Interviewer: The target is a uracil-DNA glycosylase-like domain-containing protein from Acinetobacter.

Target sequence: MNKKLKLIISELSKQSFKDSFNPYKDTCDYFDAKNSYKVRKKNLEEYLEYFSKLNTIDLWIGRDLGYKGGRRTGIPFTSENNIKKLNLKLGLDLKILSKSKIISSEVSANTIWEIFNDLPNNIIFWNIYPFHPYETNNQLTNRKFNREEEIFGLRILELLITSLNIKRIICIGNDSVNSLKKINFIDIPIVSVRHPSYGGVTIFKNQMKNLYQIDNEKQINLF

Starting minibinder: MSDLRPSLREAAPLRRRARAGVASMAIKPDPNDPDYFFVEFDEDGILYIFRVTRDELAALLRQ

A model of the two together, with the target as the first chain:
């Protein structure tokens, strides 16, 4: 794993914010075994290592982690029920260590996966904020990240973008666009699509089909 | 023929489609750096955003 990717993992493993669950450091009384955070950290390491070998990467970026999804797996847009599919698709050996006997499923992750499953293997999932922000005293909720959390997430994202061969950023929802404009990106085009929540599923799917059909034609010609 | 850097080459057809009325185009200064602009295209509800210098913006507008 390259030096910048090791730095990303190290920085994620140290950070804490009030009313925010860090899946790479914290233990959840509801769902975790003692070492579940170590399994999620290893998942992210293996995931990033796969992408470190690629010459061209699309980055799909959301807002933050949800408590039913990437908070449990350590991988954005990927709930526990998607881990076997991710392993098969990318040739990985990601794992789940949980005290719950019920496999978690997140609606937005499943909607993303309905399109992603048939797309090329050069798409990395990320968020503006890499942890799960929750409402005070209720860890089973999702709130929007605050400014302090945003600043941290954007610093990590800058490291990610400089350590991988990301050629295009696809924002899922407008919140990600506004945050990205706060970073000095040198050269990466940004594309924004409708978030599938709140009645956006059909529009989201159609927009992704258009993006990847156009790109397939260009990839064939550019070889 | 365009002298646009590789990451802006996809902006040229979008500029021509905006000129043809198929897409819309907006230009917004980068509030954090006065030497840069965001050029935004909207086509079929997909928003495409390119961060460009003033010189790059001028080159793109000639498309």
């Amino acid at each position: 794993m390259n030096k910048k990717l090791k730095l990303i993992i190290s920085e994620l493993s140290k950070q804490s914010f009030k009313d925010s669950f860090n899946p790479y450091k914290d233990t959840c009384d509801y769902f975790d075994a003692k070492n579940s955070y170590k399994v999620r950290k290893k998942n992210l390491e293996e995931y990033l290592e796969y992408f470190s070998k690629l010459n061209t990467i699309d980055l799909w970026i959301g807002r933050d982690l949800g408590y039913k999804g990437g908070r449990r797996t350590g991988i954005p847009f990927t709930s526990e029920n998607n881990i076997k599919k991710l392993n098969l698709k990318l040739g990985l050996d990601l794992k789940i260590l949980s005290k719950s006997k019920i496999i978690s499923s997140e609606v937005s992750a499943n909607t993303i996966w309905e399109i992603f499953n048939d797309l090329p293997n050069n798409i990395i999932f990320w968020n503006i904020y890499p942890f799960h922000p929750y409402e005070t005293n209720n860890q089973l909720t999702n709130r929007k990240f605050n400014r302090e959390e945003e600043i941290f997430g954007l610093r990590i994202l800058e490291l990610l973008i400089t350590s991988l061969n990301i050629k295009r950023i696809i924002c899922i929802g407008n919140d990600s666009v506004n945050s990205l404009k706060k970073i000095n990106f040198i050269d990466i085009p940004i594309v924004s699509v409708r978030h599938p929540s709140y009645g956006g599923v059909t529009i989201f799917k159609n927009q992704m089909k258009n993006l990847y059909q156009i790109d397939n034609e260009k990839q064939i010609n550019l070889f | 023929m365009s002298d646009l850097r590789p990451s802006l080459r996809e902006a040229a057809p979008l500029r021509r489609r905006a000129r043809a009325g198929v897409a819309s185009m907006a230009i917004k200064p980068d509030p954090n750096d006065p030497d840069y602009f965001f050029v935004e295209f909207d086509e079929d509800g997909i928003l495409y955003i390119f961060r460009v210098t003033r010189d790059e913006l001028a080159a793109l507008l000639r498309q």

Designer: The structures and binding outcomes here are all predictions, with no experimental measurement behind them.

Interviewer: What does Tyr48Leu/Phe50Glu/Arg51Tyr do to the binder?

Designer: Predicted binding is greatly reduced. In the starting design, our baseline, these residues lie on the third strand, with Tyr48 against the target's Val191 and Leu211, and Phe50 against its Pro189. The variant cannot be placed reliably, but losing those rings and putting a charge beside a nonpolar patch could explain the drop.

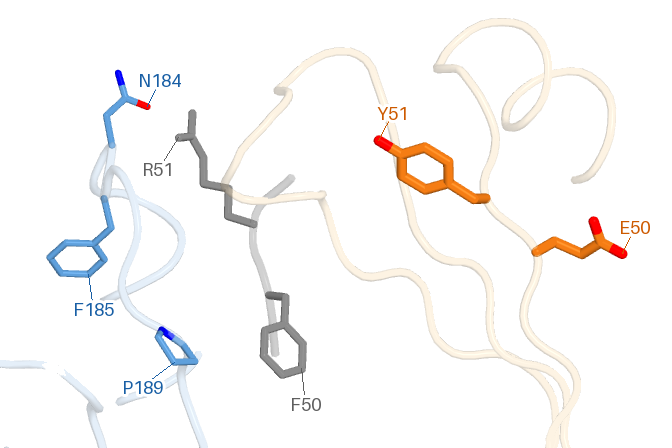
Arg51Tyr and Phe50Glu overlaid on the earlier pose near Asn184, Phe185 and Pro189, with old side chains gray, new ones orange and target residues blue. Each close-up shows one of several predicted models, with close polar atoms joined by dashes; only those that persist from model to model count as bonds in the text.

Interviewer: How about Glu10Asp/Leu47Gln/Arg51Gln?

Designer: It ranks far worse. Gln47 keeps the backbone hydrogen bonding to the target's Ser192, Gln51 bonds to its Ile186 backbone, and a possible repulsion between binder position 10 and target Asp215 disappears. However, the binder's Ser7 and Ile46 lose hold of the target's Asp187 and Gln207, respectively, which may outweigh the gains.

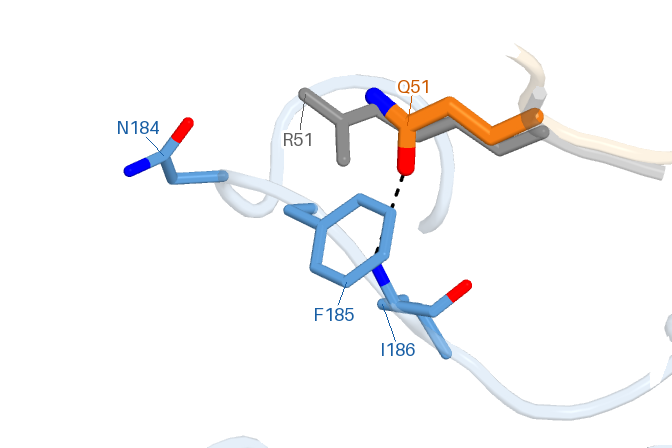
Arg51Gln beside target residues Asn184, Phe185 and Ile186.

Interviewer: And Asp30Glu/Leu47Phe?

Designer: Computed binding goes down sharply. Loop position 30 only grazes the target either way, and Phe47 meets the target's Ser192 as leucine does. The binder's Arg51 gains a salt bridge to target Asp187, while its Tyr48 leaves target Leu211. That lost hydrophobic contact may matter, though it hardly explains so large a drop.

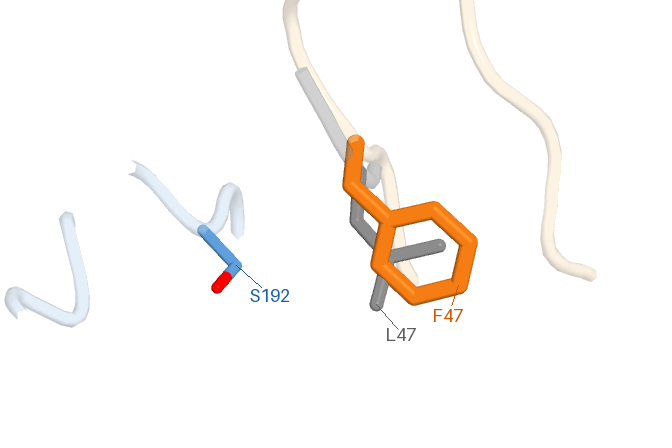
Leu47Phe next to the target's Ser192.

Interviewer: What happens with Asn32Arg/Ile49Val?

Designer: Predicted affinity increases, and this becomes the baseline. Asn32, in a binder loop, only skims the target, whereas the longer arginine lies against its Lys182 and hydrogen bonds to that residue's backbone and to Asn184. Val49 gives up isoleucine's packing with the target's Val177, Lys181 and Ile190, but keeps the backbone pairing with Ile190. Arginine's reach is a plausible cause, although neither substitution appears alone.

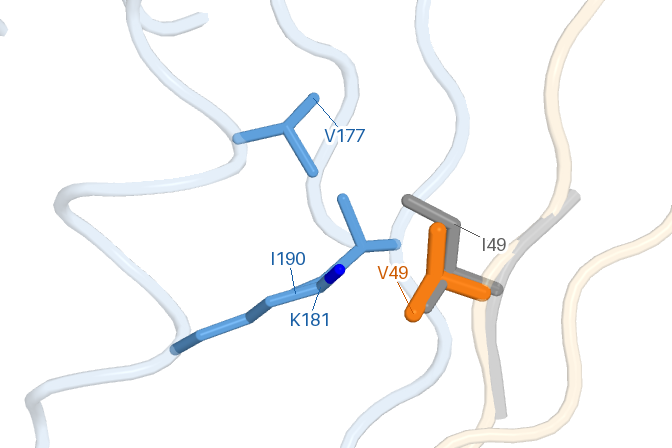
Ile49Val with the target's Val177, Lys181 and Ile190.

Interviewer: What does Tyr36Arg/Asp42Asn/Thr53Ser do on top of that?

Designer: It is predicted to improve binding, so all three join the baseline. They sit on the binder's second and third strands and have no consistent contact with the target before or after. The contacts therefore leave the gain unexplained.

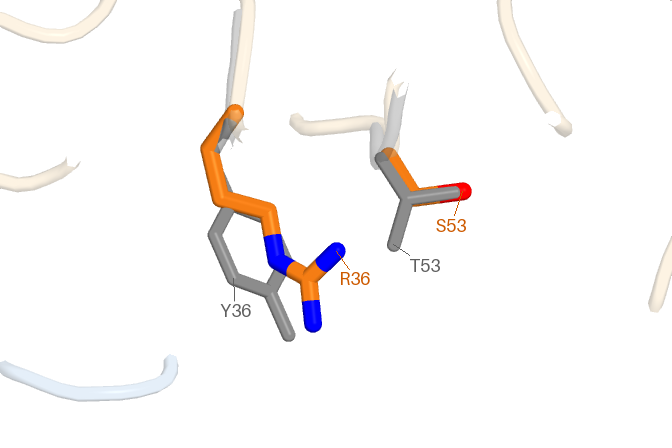
Tyr36Arg and Thr53Ser, with no target residue near enough to draw.

Interviewer: Next is Arg9Glu/Asp44Asn/Val49Ala.

Designer: Predicted binding is much reduced, and the binder has no dependable placement. In the baseline, its Arg9 makes no lasting contact and Asp44 only brushes the target's Gln207. Val49 pairs with target Ile190, and alanine is less suited to a strand, so it might loosen that pairing. The other substitutions could also contribute.

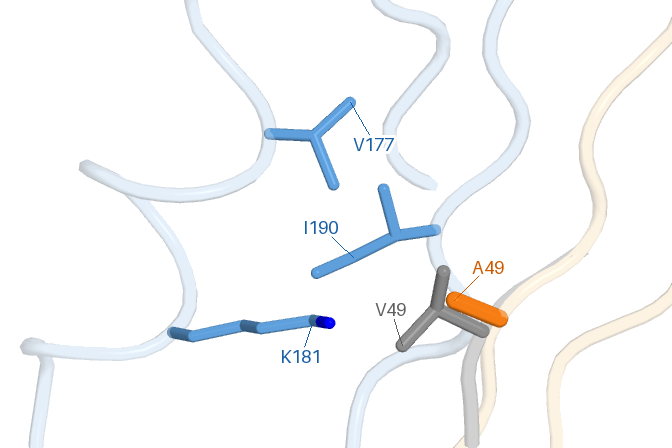
Val49Ala near the target's Val177, Lys181 and Ile190.

Interviewer: What about Met1Leu/Phe50Tyr?

Designer: This ranks worse. The binder's first residue stays clear of the target, and Tyr50 still rests on the target's Pro189. Binder Val49 gains packing with target Ile190, but the Ser7 bond to target Asp187 and the Tyr48 contact with target Leu211 are lost. The added hydroxyl may alter how the binder sits.

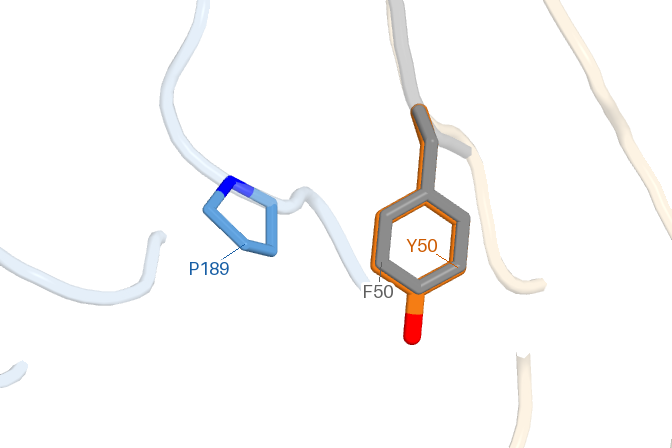
Phe50Tyr against the target's Pro189.

Interviewer: And Met1Leu/Ser7Pro/Gln63Val?

Designer: Computed binding goes down. Neither end of the binder engages the target, but its loop residue Ser7 hydrogen bonds to the target's Asp187 backbone and touches Pro189. Proline has no hydrogen bond donor and retains neither contact, making it the likeliest cause. Binder Tyr48 also slips off target Leu211.

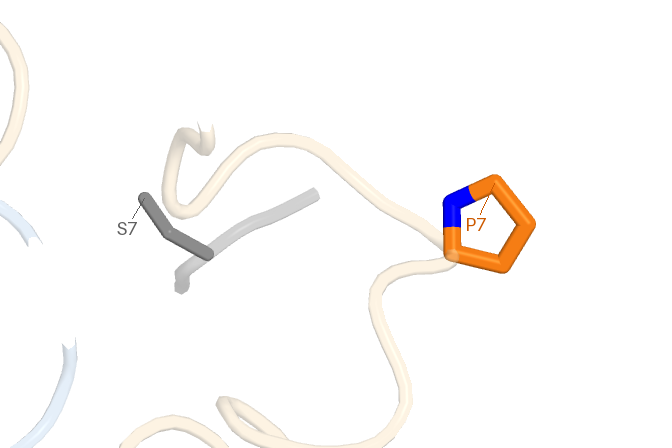
Ser7Pro, with the earlier binder overlaid on the new pose and no target residue close enough to show.

Interviewer: How does Phe38Leu/Glu40Leu/Asp44Met fare?

Designer: Predicted affinity decreases steeply, with no trustworthy pose. On the baseline's second strand, Phe38 lies against the target's Lys181 while Glu40 forms a salt bridge with it. A ring and a carboxylate suit lysine's hydrocarbon stem and charged tip, and removing both probably costs more than changing the peripheral Asp44.

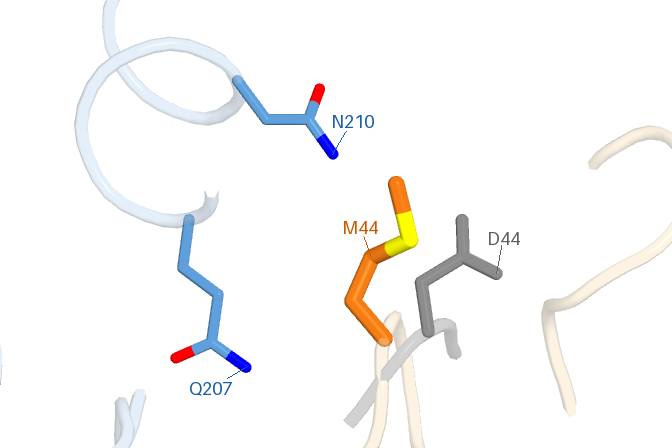
Asp44Met overlaid on the earlier pose, near the target's Gln207 and Asn210.

Interviewer: What comes of Ile46Gln/Leu47Tyr/Val49Ile?

Designer: It ranks much worse, despite new contacts along the third strand. Gln46 bonds to the target's Ser192 backbone, Tyr47 reaches its Val177, and Ile49 touches its Lys181. But the target's Leu211 loses binder residues 46 and 48, its Lys181 loses Phe38, and its Asp187 loses Ser7. Polar glutamine may be a poor replacement beside that leucine.

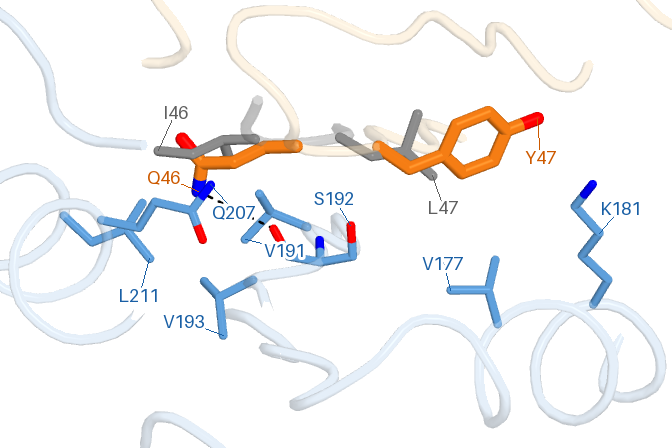
Ile46Gln and Leu47Tyr among target residues including Val177, Val191, Ser192, Gln207 and Leu211.

Interviewer: What about Glu10Gln/Phe50Tyr?

Designer: The pair is predicted to impair binding. Position 10, in the binder's first helix, makes no stable contact in either form. Tyr50 stays on the target's Pro189, and binder Ser7 and Tyr48 again lose their links to target Asp187 and Leu211. The repetition casts suspicion on the tyrosine substitution.

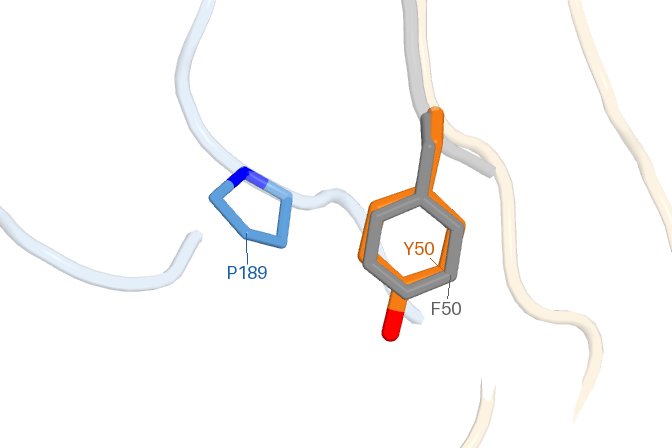
Phe50Tyr beside the target's Pro189.

Interviewer: And Ser7Pro/Arg9Tyr/Phe50Tyr?

Designer: Computed binding goes down a long way. Tyr9 newly reaches the target's Asp187 and Pro189, and Tyr50 remains on Pro189. Yet the binder shifts, and its residues 5 and 7 stop hydrogen bonding to the target's Asp187 backbone. The added ring apparently cannot make up for that.

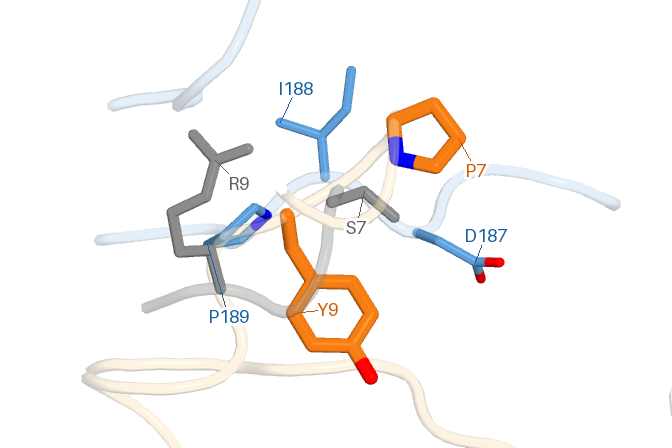
Arg9Tyr and Ser7Pro near the target's Asp187, Ile188 and Pro189, with the earlier binder overlaid on the new pose.

Interviewer: What does Gly45Lys/Leu47Tyr/Val49Tyr do?

Designer: Predicted binding is reduced. The backbone hydrogen bonds to the target's Gln207, Ser192 and Ile190 survive, and Tyr49 lies across its Val177, Lys181 and Ile190. Tyr47, though, lacks leucine's packing with Ser192. Lysine might also strain the binder's loop where glycine bends easily, but the contacts give no clear answer.

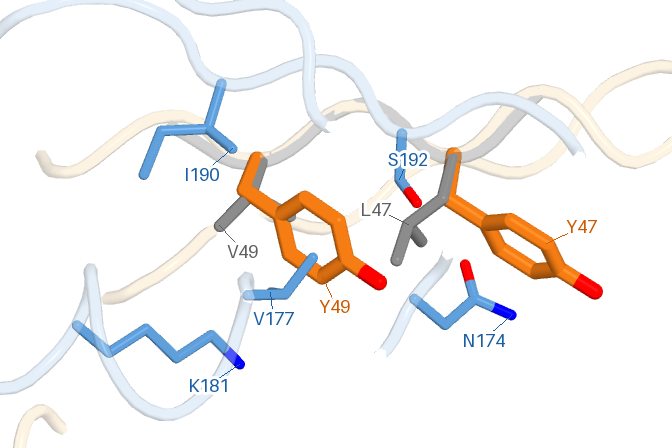
Val49Tyr and Leu47Tyr with the target's Asn174, Val177, Lys181, Ile190 and Ser192.

Interviewer: How about Ala18Val/Arg32Asn/Phe41Ile?

Designer: Predicted affinity decreases. Binder positions 18 and 41 have no regular target contact, while returning to asparagine at 32 leaves only a glancing touch where arginine lies against the target's Lys182. This fits a benefit from arginine's length, though the other substitutions could affect the binder's fold.

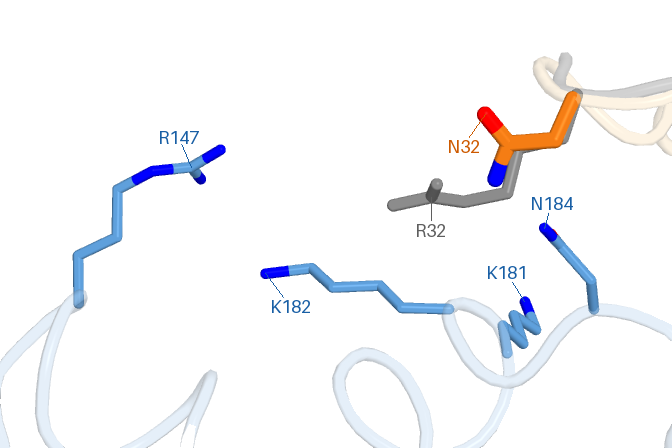
Arg32Asn near the target's Arg147, Lys181, Lys182 and Asn184.

Interviewer: And Phe50Tyr/Ala59Ile?

Designer: It ranks worse. Position 59, in the binder's second helix, stays off the interface. Tyr50 keeps the target's Pro189, but binder Ser7 and Tyr48 once more lose target Asp187 and Leu211. Seeing this with different accompanying substitutions suggests phenylalanine fits better, although tyrosine never appears alone.

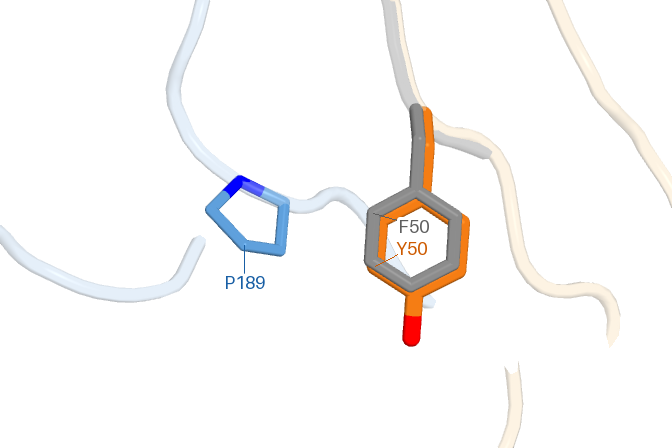
Phe50Tyr and the target's Pro189.

Interviewer: What happens with Ser7His/Phe38Val/Phe50Tyr?

Designer: These are predicted to impair binding severely. Bulkier His7 only skirts the target's Asp187 and Pro189, without serine's hydrogen bond, and short Val38 no longer reaches its Lys181. Tyr50 still touches Pro189. A new salt bridge from binder Arg36 to target Asp187 seems too little compensation.

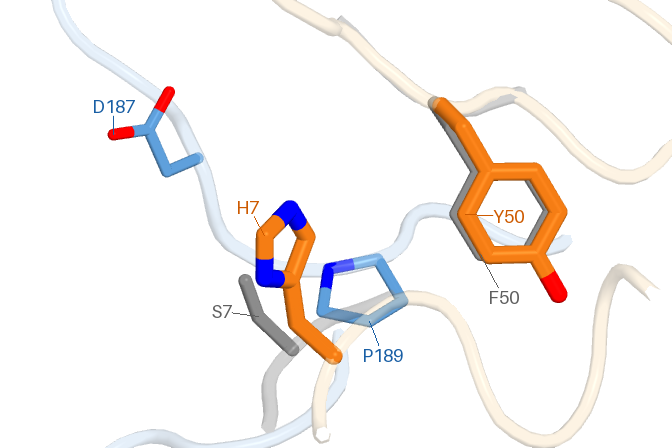
Ser7His and Phe50Tyr near the target's Asp187 and Pro189.

Interviewer: What about Arg5Met/Gly45Ser?

Designer: Computed binding goes down heavily. The binder's Arg5 lies against the target's Asp187 and hydrogen bonds to its backbone, while methionine, lacking a polar tip, scarcely reaches it. Ser45 keeps the backbone bond to target Gln207, but binder Tyr48 and Arg51 lose their packing with target Leu211 and Ile186. Either substitution could be responsible.

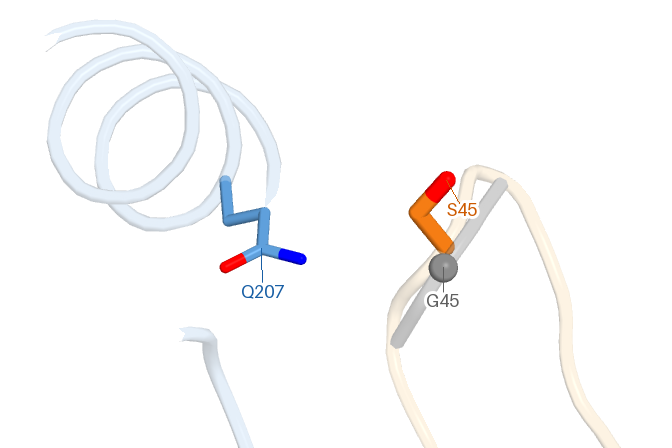
Gly45Ser beside the target's Gln207.

Interviewer: Which design comes out best overall?

Designer: The baseline carrying Asn32Arg/Tyr36Arg/Asp42Asn/Ile49Val/Thr53Ser. It ranks better than the start, and its interface is predicted with confidence.

Final sequence: MSDLRPSLREAAPLRRRARAGVASMAIKPDPRDPDRFFVEFNEDGILYVFRVSRDELAALLRQ

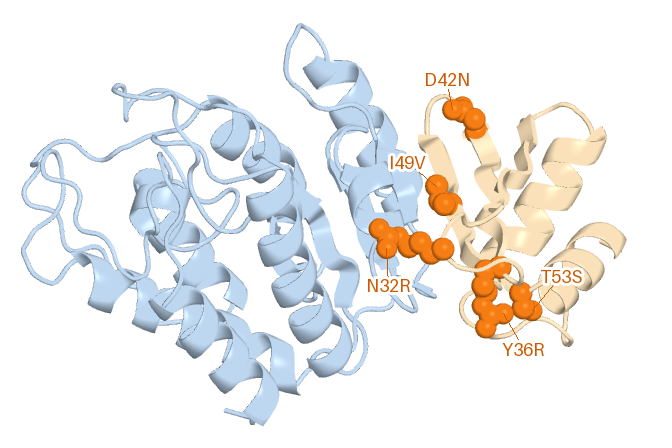
The final complex, with the target pale blue, the binder pale orange and side chains that differ from the start as orange spheres.

Interviewer: So what does this target want from a binder?

Designer: The predictions favor a strand that pairs with the target's Ile190 and Ser192 through the backbones of binder Val49 and Leu47. Around these, they favor hydrophobic or aromatic side chains: Ile46 and Tyr48 against the target's Leu211, with Tyr48 also on its Val191, and Phe50 on its Pro189. Binder Gly45 adds a backbone bond to target Gln207.

They also favor a ring at binder position 38 and an acid at 40 for the target's Lys181, and a long arginine at 32 for its Lys182. The binder's Arg5 and small Ser7 supply hydrogen bonds to the target's Asp187 backbone.

The changes to avoid appear to be removing those donors, stripping the partners from target Lys181, replacing binder Gly45, Leu47 or Phe50, and enlarging the strand's side chains just to add contacts. Since the substitutions all come in groups, each single-position preference remains an inference.